Client: The target is a Rhizobium TnsA endonuclease N-terminal domain-containing protein: MPWDSFQGELPVLFCAEVSSGVATLLAQPHRLEMRIIEQKRPLIYFPDLELGVDDQFLDELRAGQPFASVAASPRFRTQSAKTCRKIIVEVKRDNDPRRNDPMYIRKLELANEIYRRLNVPFFIVDSDRITAEEIRRFQSLTIDRHARLELLDYDALRGILSVGGEKQPYSRVVAALGGGPVGQAKAAALQVKRVISMDLRSNLIDDTDVNIIVLH

The starting minibinder is: MKSLREIIKEKFYEAMEGMADELKNPKAKEEFEKSMEEMEEMLKEVEKEYEEKGGSDREYLALYSSALLVMRYEFQKLENRMKWEEEER

Modelled complex:
């Protein structure tokens, strides 16, 4: 049902959409058929997501950092879809009626063991741990992803890059893109396109760090 | 002249119709269209709340942009599941 995804998976989808550390996203990438000695029917598992992530993303998740914080961290470069690390993500939330179902828990435990044996990183992400502030921030960027970007916008970025280097304050990037809400919308679109990488770990303010990645 | 909210809704439904048309498998198309109906019902309920609170045009844009992202995820799930079932043949 789409409204289940609206409440459960959507915060994770926002993170993947805006994160400089995510190169690819694939919904329900495969089907696992798992056989248990004491059951005559196999358990069938469809993981929610496969993400193609850079090495930093994977390392931070393995270190136990919150998913949204990992997604929000800026990059100086992006890692291509061909070289990224594939991770499997199951999304859960507190209101999931299966949360305390022993068979669901066993299914996830078996899936985790299979992924471990296959050397496939597997993470259960609690979407309720993604804060409302983080959701609003990422959503705002995804709203503006379709802002029209023109050759003049890329030329403006080249201009500030040539004078001030790769790391720029947000206010300067926005000003170069026309300033105000228009400049902000274009910056959001450039973030989603992985042309720039903003520090999204807190609200965007004038001196938020922005890395210009692709214009070299 | 169409309002911003009317334009947003039109673009959303155009995108959803486009996704439904891309699904070649009749079962997948039927399931996607059912999901479209469920999303429409949810959107009507949330829009009613926004109208009662005096919601802004940006709030409406956020609602429909989020709905579109969810429906693209549902589309991709159906597309992959049908591909899997065909490959088992």
């Amino acid at each position: 049902m789409p409204w289940d995804s609206f409440q459960g998976e959507l915060p994770v989808l926002f993170c993947a959409e805006v994160s400089s550390g995510v190169a690819t996203l694939l919904a329900q990438p495969h089907r696992l058929e798992m056989r248990i000695i004491e059951q005559k029917r196999p358990l069938i598992y469809f993981p929610d997501l496969e993400l193609g992530v850079d090495d930093q993303f994977l390392d931070e998740l393995r270190a136990g950092q919150p998913f949204a914080s990992v997604a929000a961290s800026p990059r100086f470069r992006t890692q291509s879809a061909k070289t990224c690390r594939k991770i499997i993500v199951e999304v859960k939330r507190d209101n999931d009626p299966r949360r305390n179902d022993p068979m669901y828990i066993r299914k996830l435990e078996l899936a985790n063991e299979i992924y471990r044996r296959l050397n496939v990183p597997f993470f259960i992400v609690d979407s309720d741990r993604i804060t409302a502030e983080e959701i609003r921030r990422f959503q705002s960027l995804t709203i503006d992803r379709h802002a029209r970007l023109e050759l003049l916008d890329y030329d403006a970025l080249r201009g500030i890059l040539s004078v001030g280097g790769e790391k720029q304050p947000y206010s300067r990037v926005v000003a170069a893109l026309g300033g105000g809400p228009v400049g902000q919308a274009k910056a959001a679109a450039l973030q989603v396109k992985r042309v720039i990488s903003m520090d999204l770990r807190s609200n965007l303010i004038d001196d938020t760090d922005v890395n210009i990645i692709v214009l070299h | 002249m169409k309002s911003l909210r009317e334009i947003i809704k039109e673009k959303f439904y155009e995108a959803m119709e486009g996704m439904a048309d891309e699904l070649k498998n009749p079962k997948a198309k039927e399931e996607f269209e059912k999901s479209m109906e469920e999303m429409e019902e949810m959107l009507k309920e949330v829009e009613k709340e926004y109208e009662e609170k005096g919601g802004s045009d940006r709030e409406y844009l956020a609602l429909y942009s989020s709905a579109l992202l969810v429906m693209r995820y549902e589309f991709q799930k159906l597309e992959n599941r049908m591909k899997w079932e065909e490959e088992e043949r």

Consultant: All structures and binding effects here are computed, not measured, and may be mistaken.

Client: What happens with binder mutations Y to E at position 73 and Q to A at position 76?

Consultant: They are predicted to destabilize the complex greatly. Y73 lies against target L13, A27 and L49 and hydrogen-bonds to E9 and the D48 backbone, while Q76 bonds to target A27's backbone. The mutant has no reliable placement, perhaps because glutamate brings charge into a greasy site. The start remains our reference, the best design so far.

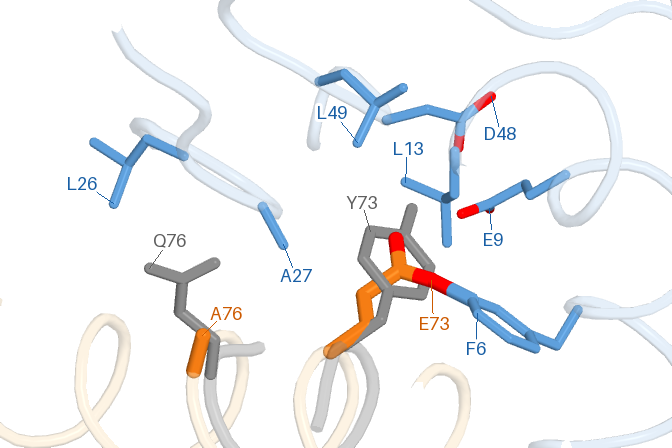
Binder Y to E at position 73 and Q to A at position 76, old side chains gray and new orange, with target L13, A27 and D48 in blue. Here and below, any dashes link polar atoms that lie close in one sampled model; the description keeps to bonds found in a majority of the models.

Client: And A to S at position 62, Y to W at position 73 and E to P at position 74?

Consultant: Strong destabilization is predicted again. In the reference, A62 touches target Q139 and I143, and E74 bonds to target S5. The new contacts are uncertain. Proline may disrupt the binder's third helix, or tryptophan may crowd the tyrosine's site.

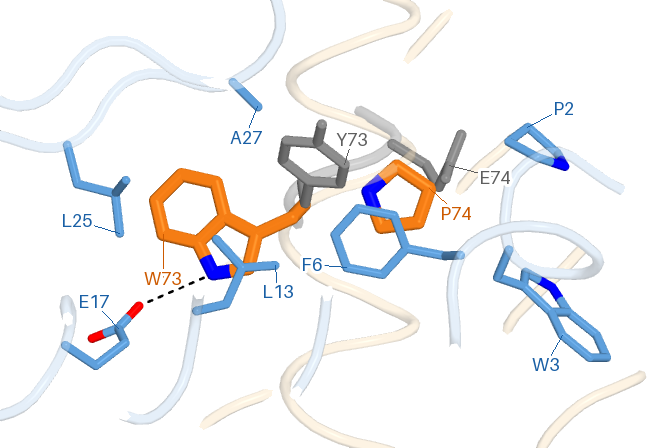
Y to W at position 73 and E to P at position 74, with target P2, L13 and A27.

Client: What about S to N at position 66 and Q to S at position 76?

Consultant: This pair is predicted to destabilize the complex severely. S66 rests on target F6 and bonds to Q139, where asparagine may fit poorly. With no dependable pose for the mutant, neither change can be singled out.

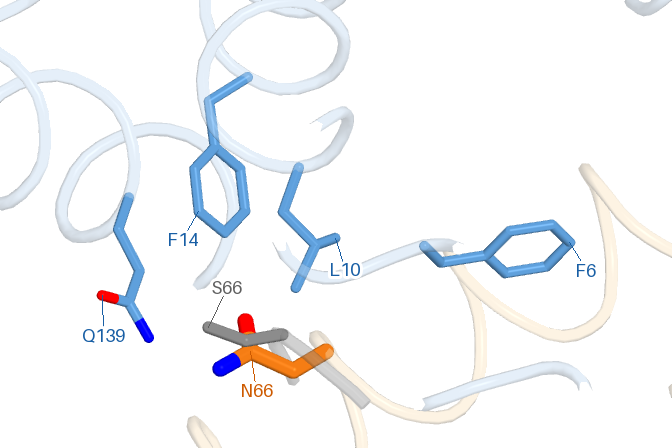
S to N at position 66, with target F6 and Q139.

Client: A to E at position 62 and K to F at position 77?

Consultant: The prediction is a much less stable complex, with no trustworthy pose. Glutamate may crowd target Q139 and I143, while phenylalanine replaces a flexible lysine lying along target A27 and Q28.

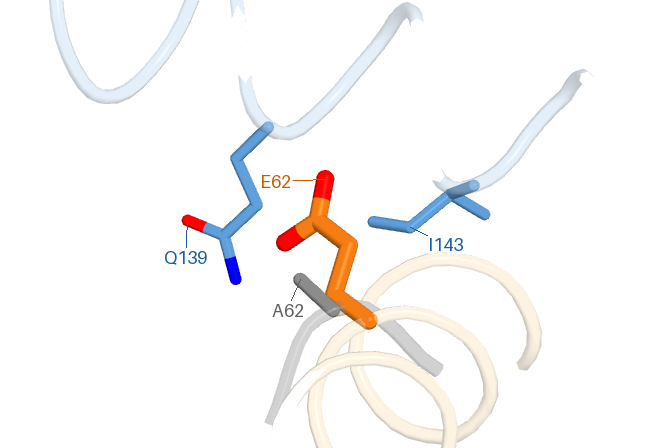
A to E at position 62, with target Q139 and I143.

Client: How about K to D at position 11, M to G at position 42 and A to G at position 62?

Consultant: Together they are predicted to stabilize the complex, and all enter the reference. G62 keeps the backbone bond to target Q139 but loses alanine's packing. M42 leans on target F6, whereas G42 only grazes W3. Neither residue at position 11 makes lasting contact, so the contacts leave this gain unexplained.

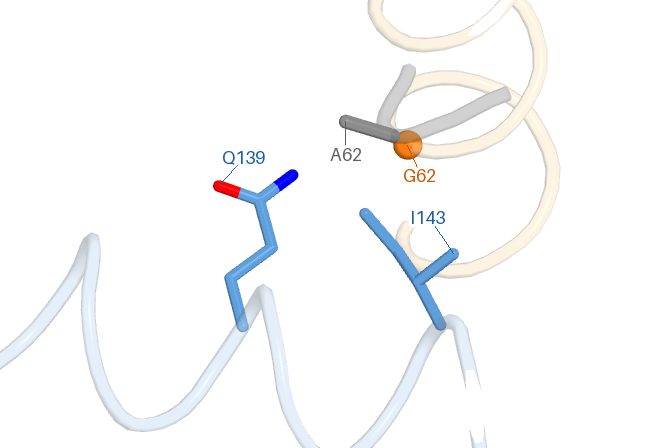
A to G at position 62, with target Q139 and I143.

Client: Next, L to K at position 63 and Q to S at position 76?

Consultant: This round is predicted to stabilize the complex greatly, and both mutations are kept. L63 only brushes the target, but K63 packs against target W3, plausibly laying its long chain along the ring. S76 preserves glutamine's bond to target A27. Elsewhere, binder I8 and D11 pick up target H146, while S35 and E38 lose their packing at the target's N-terminus. The two mutations' shares cannot be separated.

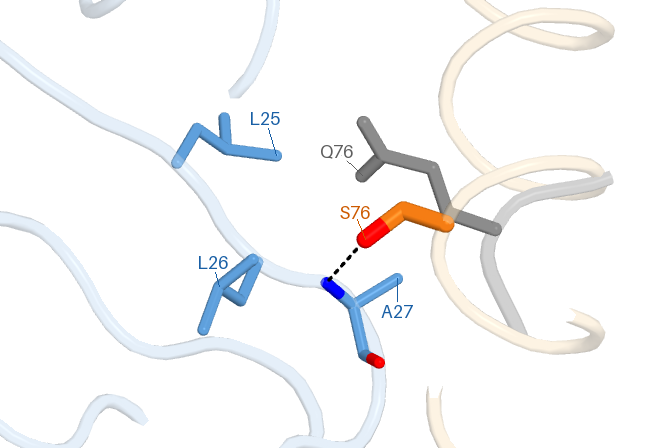
Q to S at position 76, with target L25, L26 and A27.

Client: S to Q at position 65 and L to V at position 69?

Consultant: These are predicted to destabilize the complex. Q65 exchanges serine's bond to target T142 for one to R145. V69 touches target L10 instead of E17, still meeting L13 and F14, and binder D11 loses its bond to target H146. Valine's weaker preference for helices may also matter.

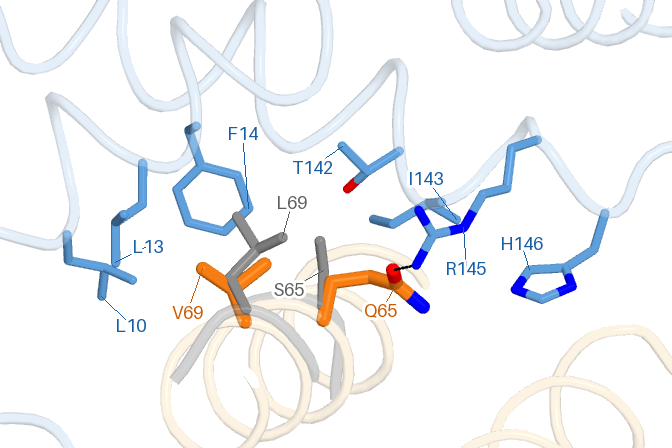
S to Q at position 65 and L to V at position 69, with target L13, F14, T142 and R145.

Client: L to V at position 4 and V to A at position 46?

Consultant: Predicted stability is essentially unchanged, so the reference stays. V4 loses leucine's contact with target H146, while A46 still reaches target W3. Both positions seem to tolerate trimming.

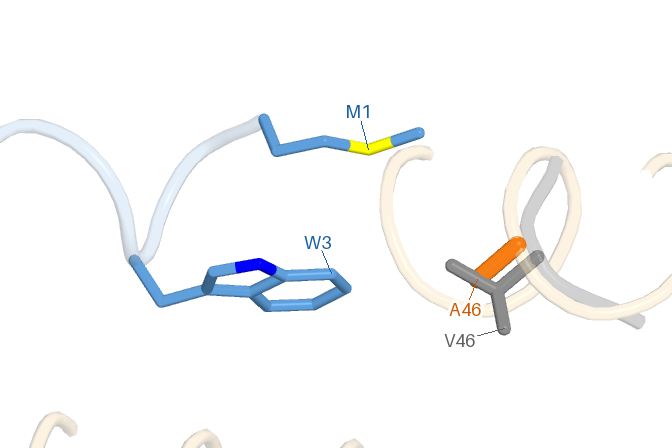
V to A at position 46, with target M1 and W3.

Client: What of L to R at position 43 and S to Q at position 76?

Consultant: Destabilization is predicted. Like leucine, R43 contacts target W3, and Q76 adds a bond to target L25's backbone. However, binder M39, V70 and Y73 lose contact with target P2, L10 and F6, respectively. An extra hydrogen bond may not repay disturbed hydrophobic packing.

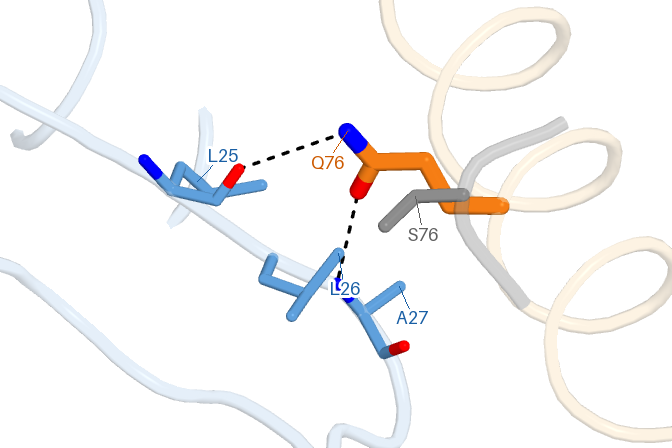
S to Q at position 76, with target L25, L26 and A27.

Client: M to G at position 39 and Y to L at position 73?

Consultant: The pair is predicted to destabilize the complex. G39 hardly reaches target P2 and W3, which methionine covers. L73 keeps tyrosine's hydrophobic partners but has no hydroxyl for target D48's backbone. Either loss could contribute.

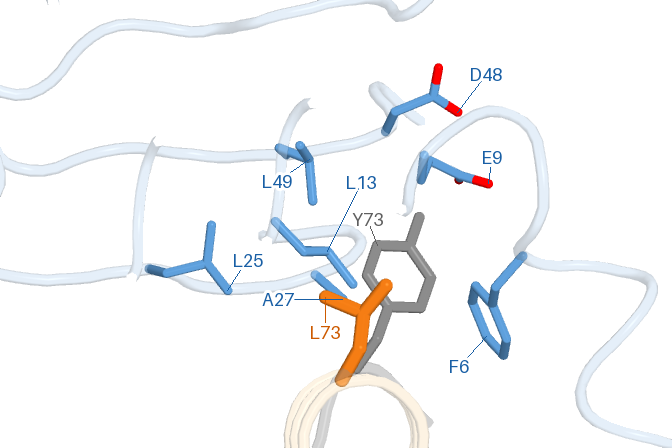
Y to L at position 73, with target F6, L13, D48 and L49.

Client: R to M at position 58 and R to G at position 72?

Consultant: A less stable complex is expected. R58 forms a salt bridge with target D144 and bonds to S140, whereas M58 merely skims I143. G72 gives up a salt bridge to target E17. These charge pairs probably outweigh any repulsion between binder R72 and target R145, though glycine may also weaken the helix.

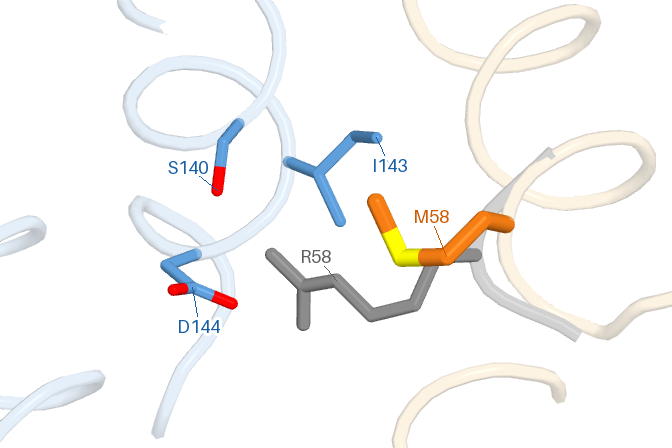
R to M at position 58, with target S140, I143 and D144.

Client: I to Q at position 7, S to A at position 76 and W to R at position 84?

Consultant: Predicted stability holds about level, and none is kept. Q7 retains target R148 but loses H146, and A76 loses the bond to target A27. R84 keeps only F46 of tryptophan's target partners H30, R31 and F46. A new salt bridge from binder E10 to target R148 may compensate.

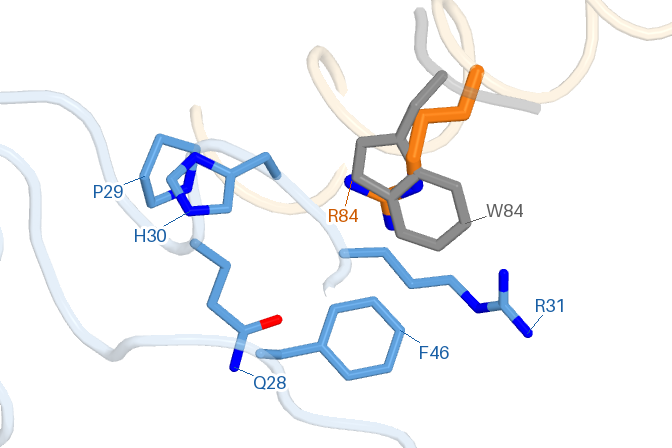
W to R at position 84, with target H30, R31 and F46.

Client: I to N at position 7 and R to K at position 81?

Consultant: They are predicted to stabilize the complex, and both join the reference. N7 keeps isoleucine's contacts with target H146 and R148 and adds a bond to the H146 backbone, while binder E10 pairs with target R148. R81 scarcely meets target Q28 and K81 has no persistent partner, so asparagine's short amide is the likelier contributor.

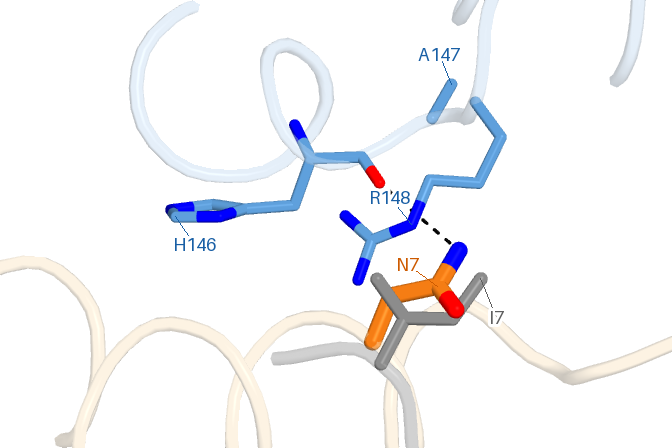
I to N at position 7, with target H146, A147 and R148.

Client: S to T at position 66 and M to Y at position 82?

Consultant: Little change in stability is predicted, and the reference stands. T66 keeps a hydroxyl for target Q139 and adds contact with W3, while binder Y73 loses its bond to target D48. Position 82 makes no lasting contact either way.

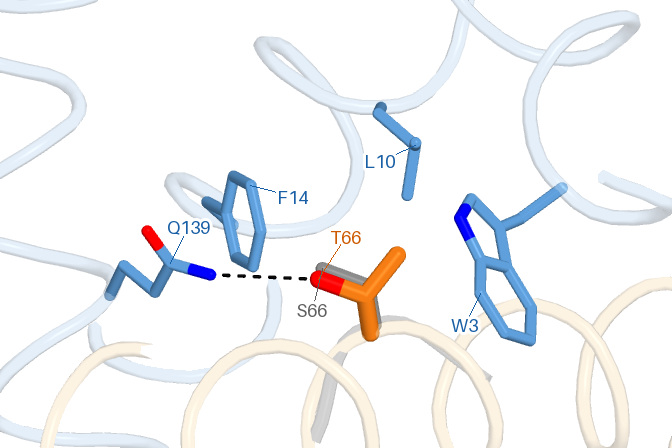
S to T at position 66, with target W3, L10 and Q139.

Client: E to K at position 38, V to L at position 70 and W to R at position 84?

Consultant: These are predicted to leave stability much the same, and are not adopted. Position 38 still just grazes target P2, and L70 meets target W3, F6 and L10 as valine does. R84 loses target R31 but bonds to the Q28 backbone, perhaps offsetting binder E88's lost salt bridge to R31.

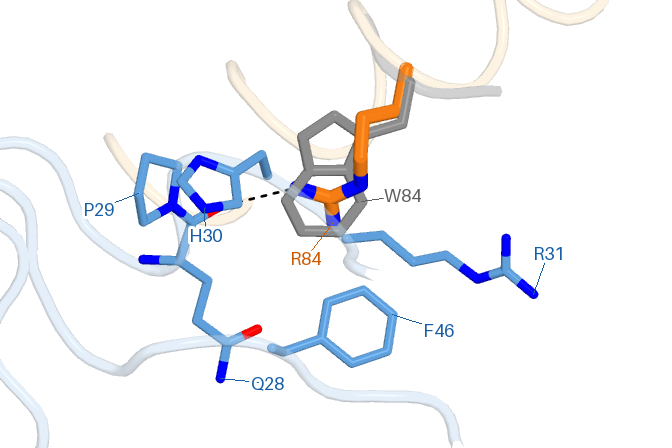
W to R at position 84, with target Q28, H30, R31 and F46.

Client: Which design comes out best?

Consultant: The reference carrying N7, D11, G42, G62, K63, S76 and K81 is predicted to form a far more stable complex than the start: MKSLRENIKEDFYEAMEGMADELKNPKAKEEFEKSMEEMEEGLKEVEKEYEEKGGSDREYLGKYSSALLVMRYEFSKLENKMKWEEEER

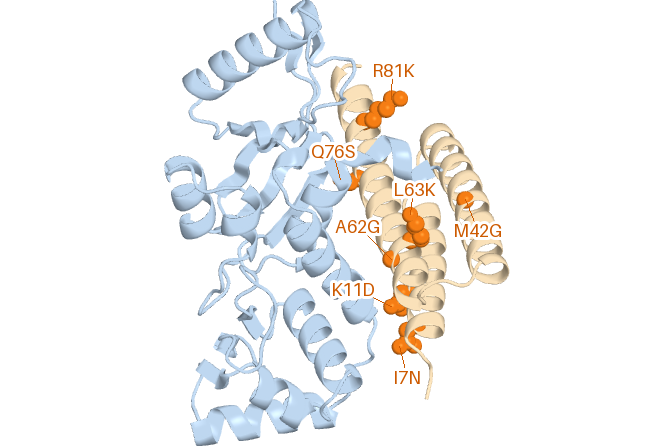
The final complex, target pale blue and binder pale orange, with side chains that differ from the start as orange spheres.

Client: What does this target want from a binder?

Consultant: The predictions favor a hydrophobic center on the binder's third helix, with L69, V70 and Y73 covering target F6, L10, L13 and F14. Around it, they favor arginines at 58 and 72 facing target D144 and E17, a tiny residue at 62, and small hydroxyl side chains at 65, 66 and 76. Binder M39, L43 and K63 offer long carbon chains to target W3, while polar N7, E10 and D11 engage target H146 and R148.

Binder positions 4, 38, 46, 82 and 84 appear more forgiving. Since the mutations come in groups, single-position lessons are inferences, but the predictions argue against replacing Y73, removing the arginines at 58 and 72, putting glutamate at 62, or placing proline in the third helix.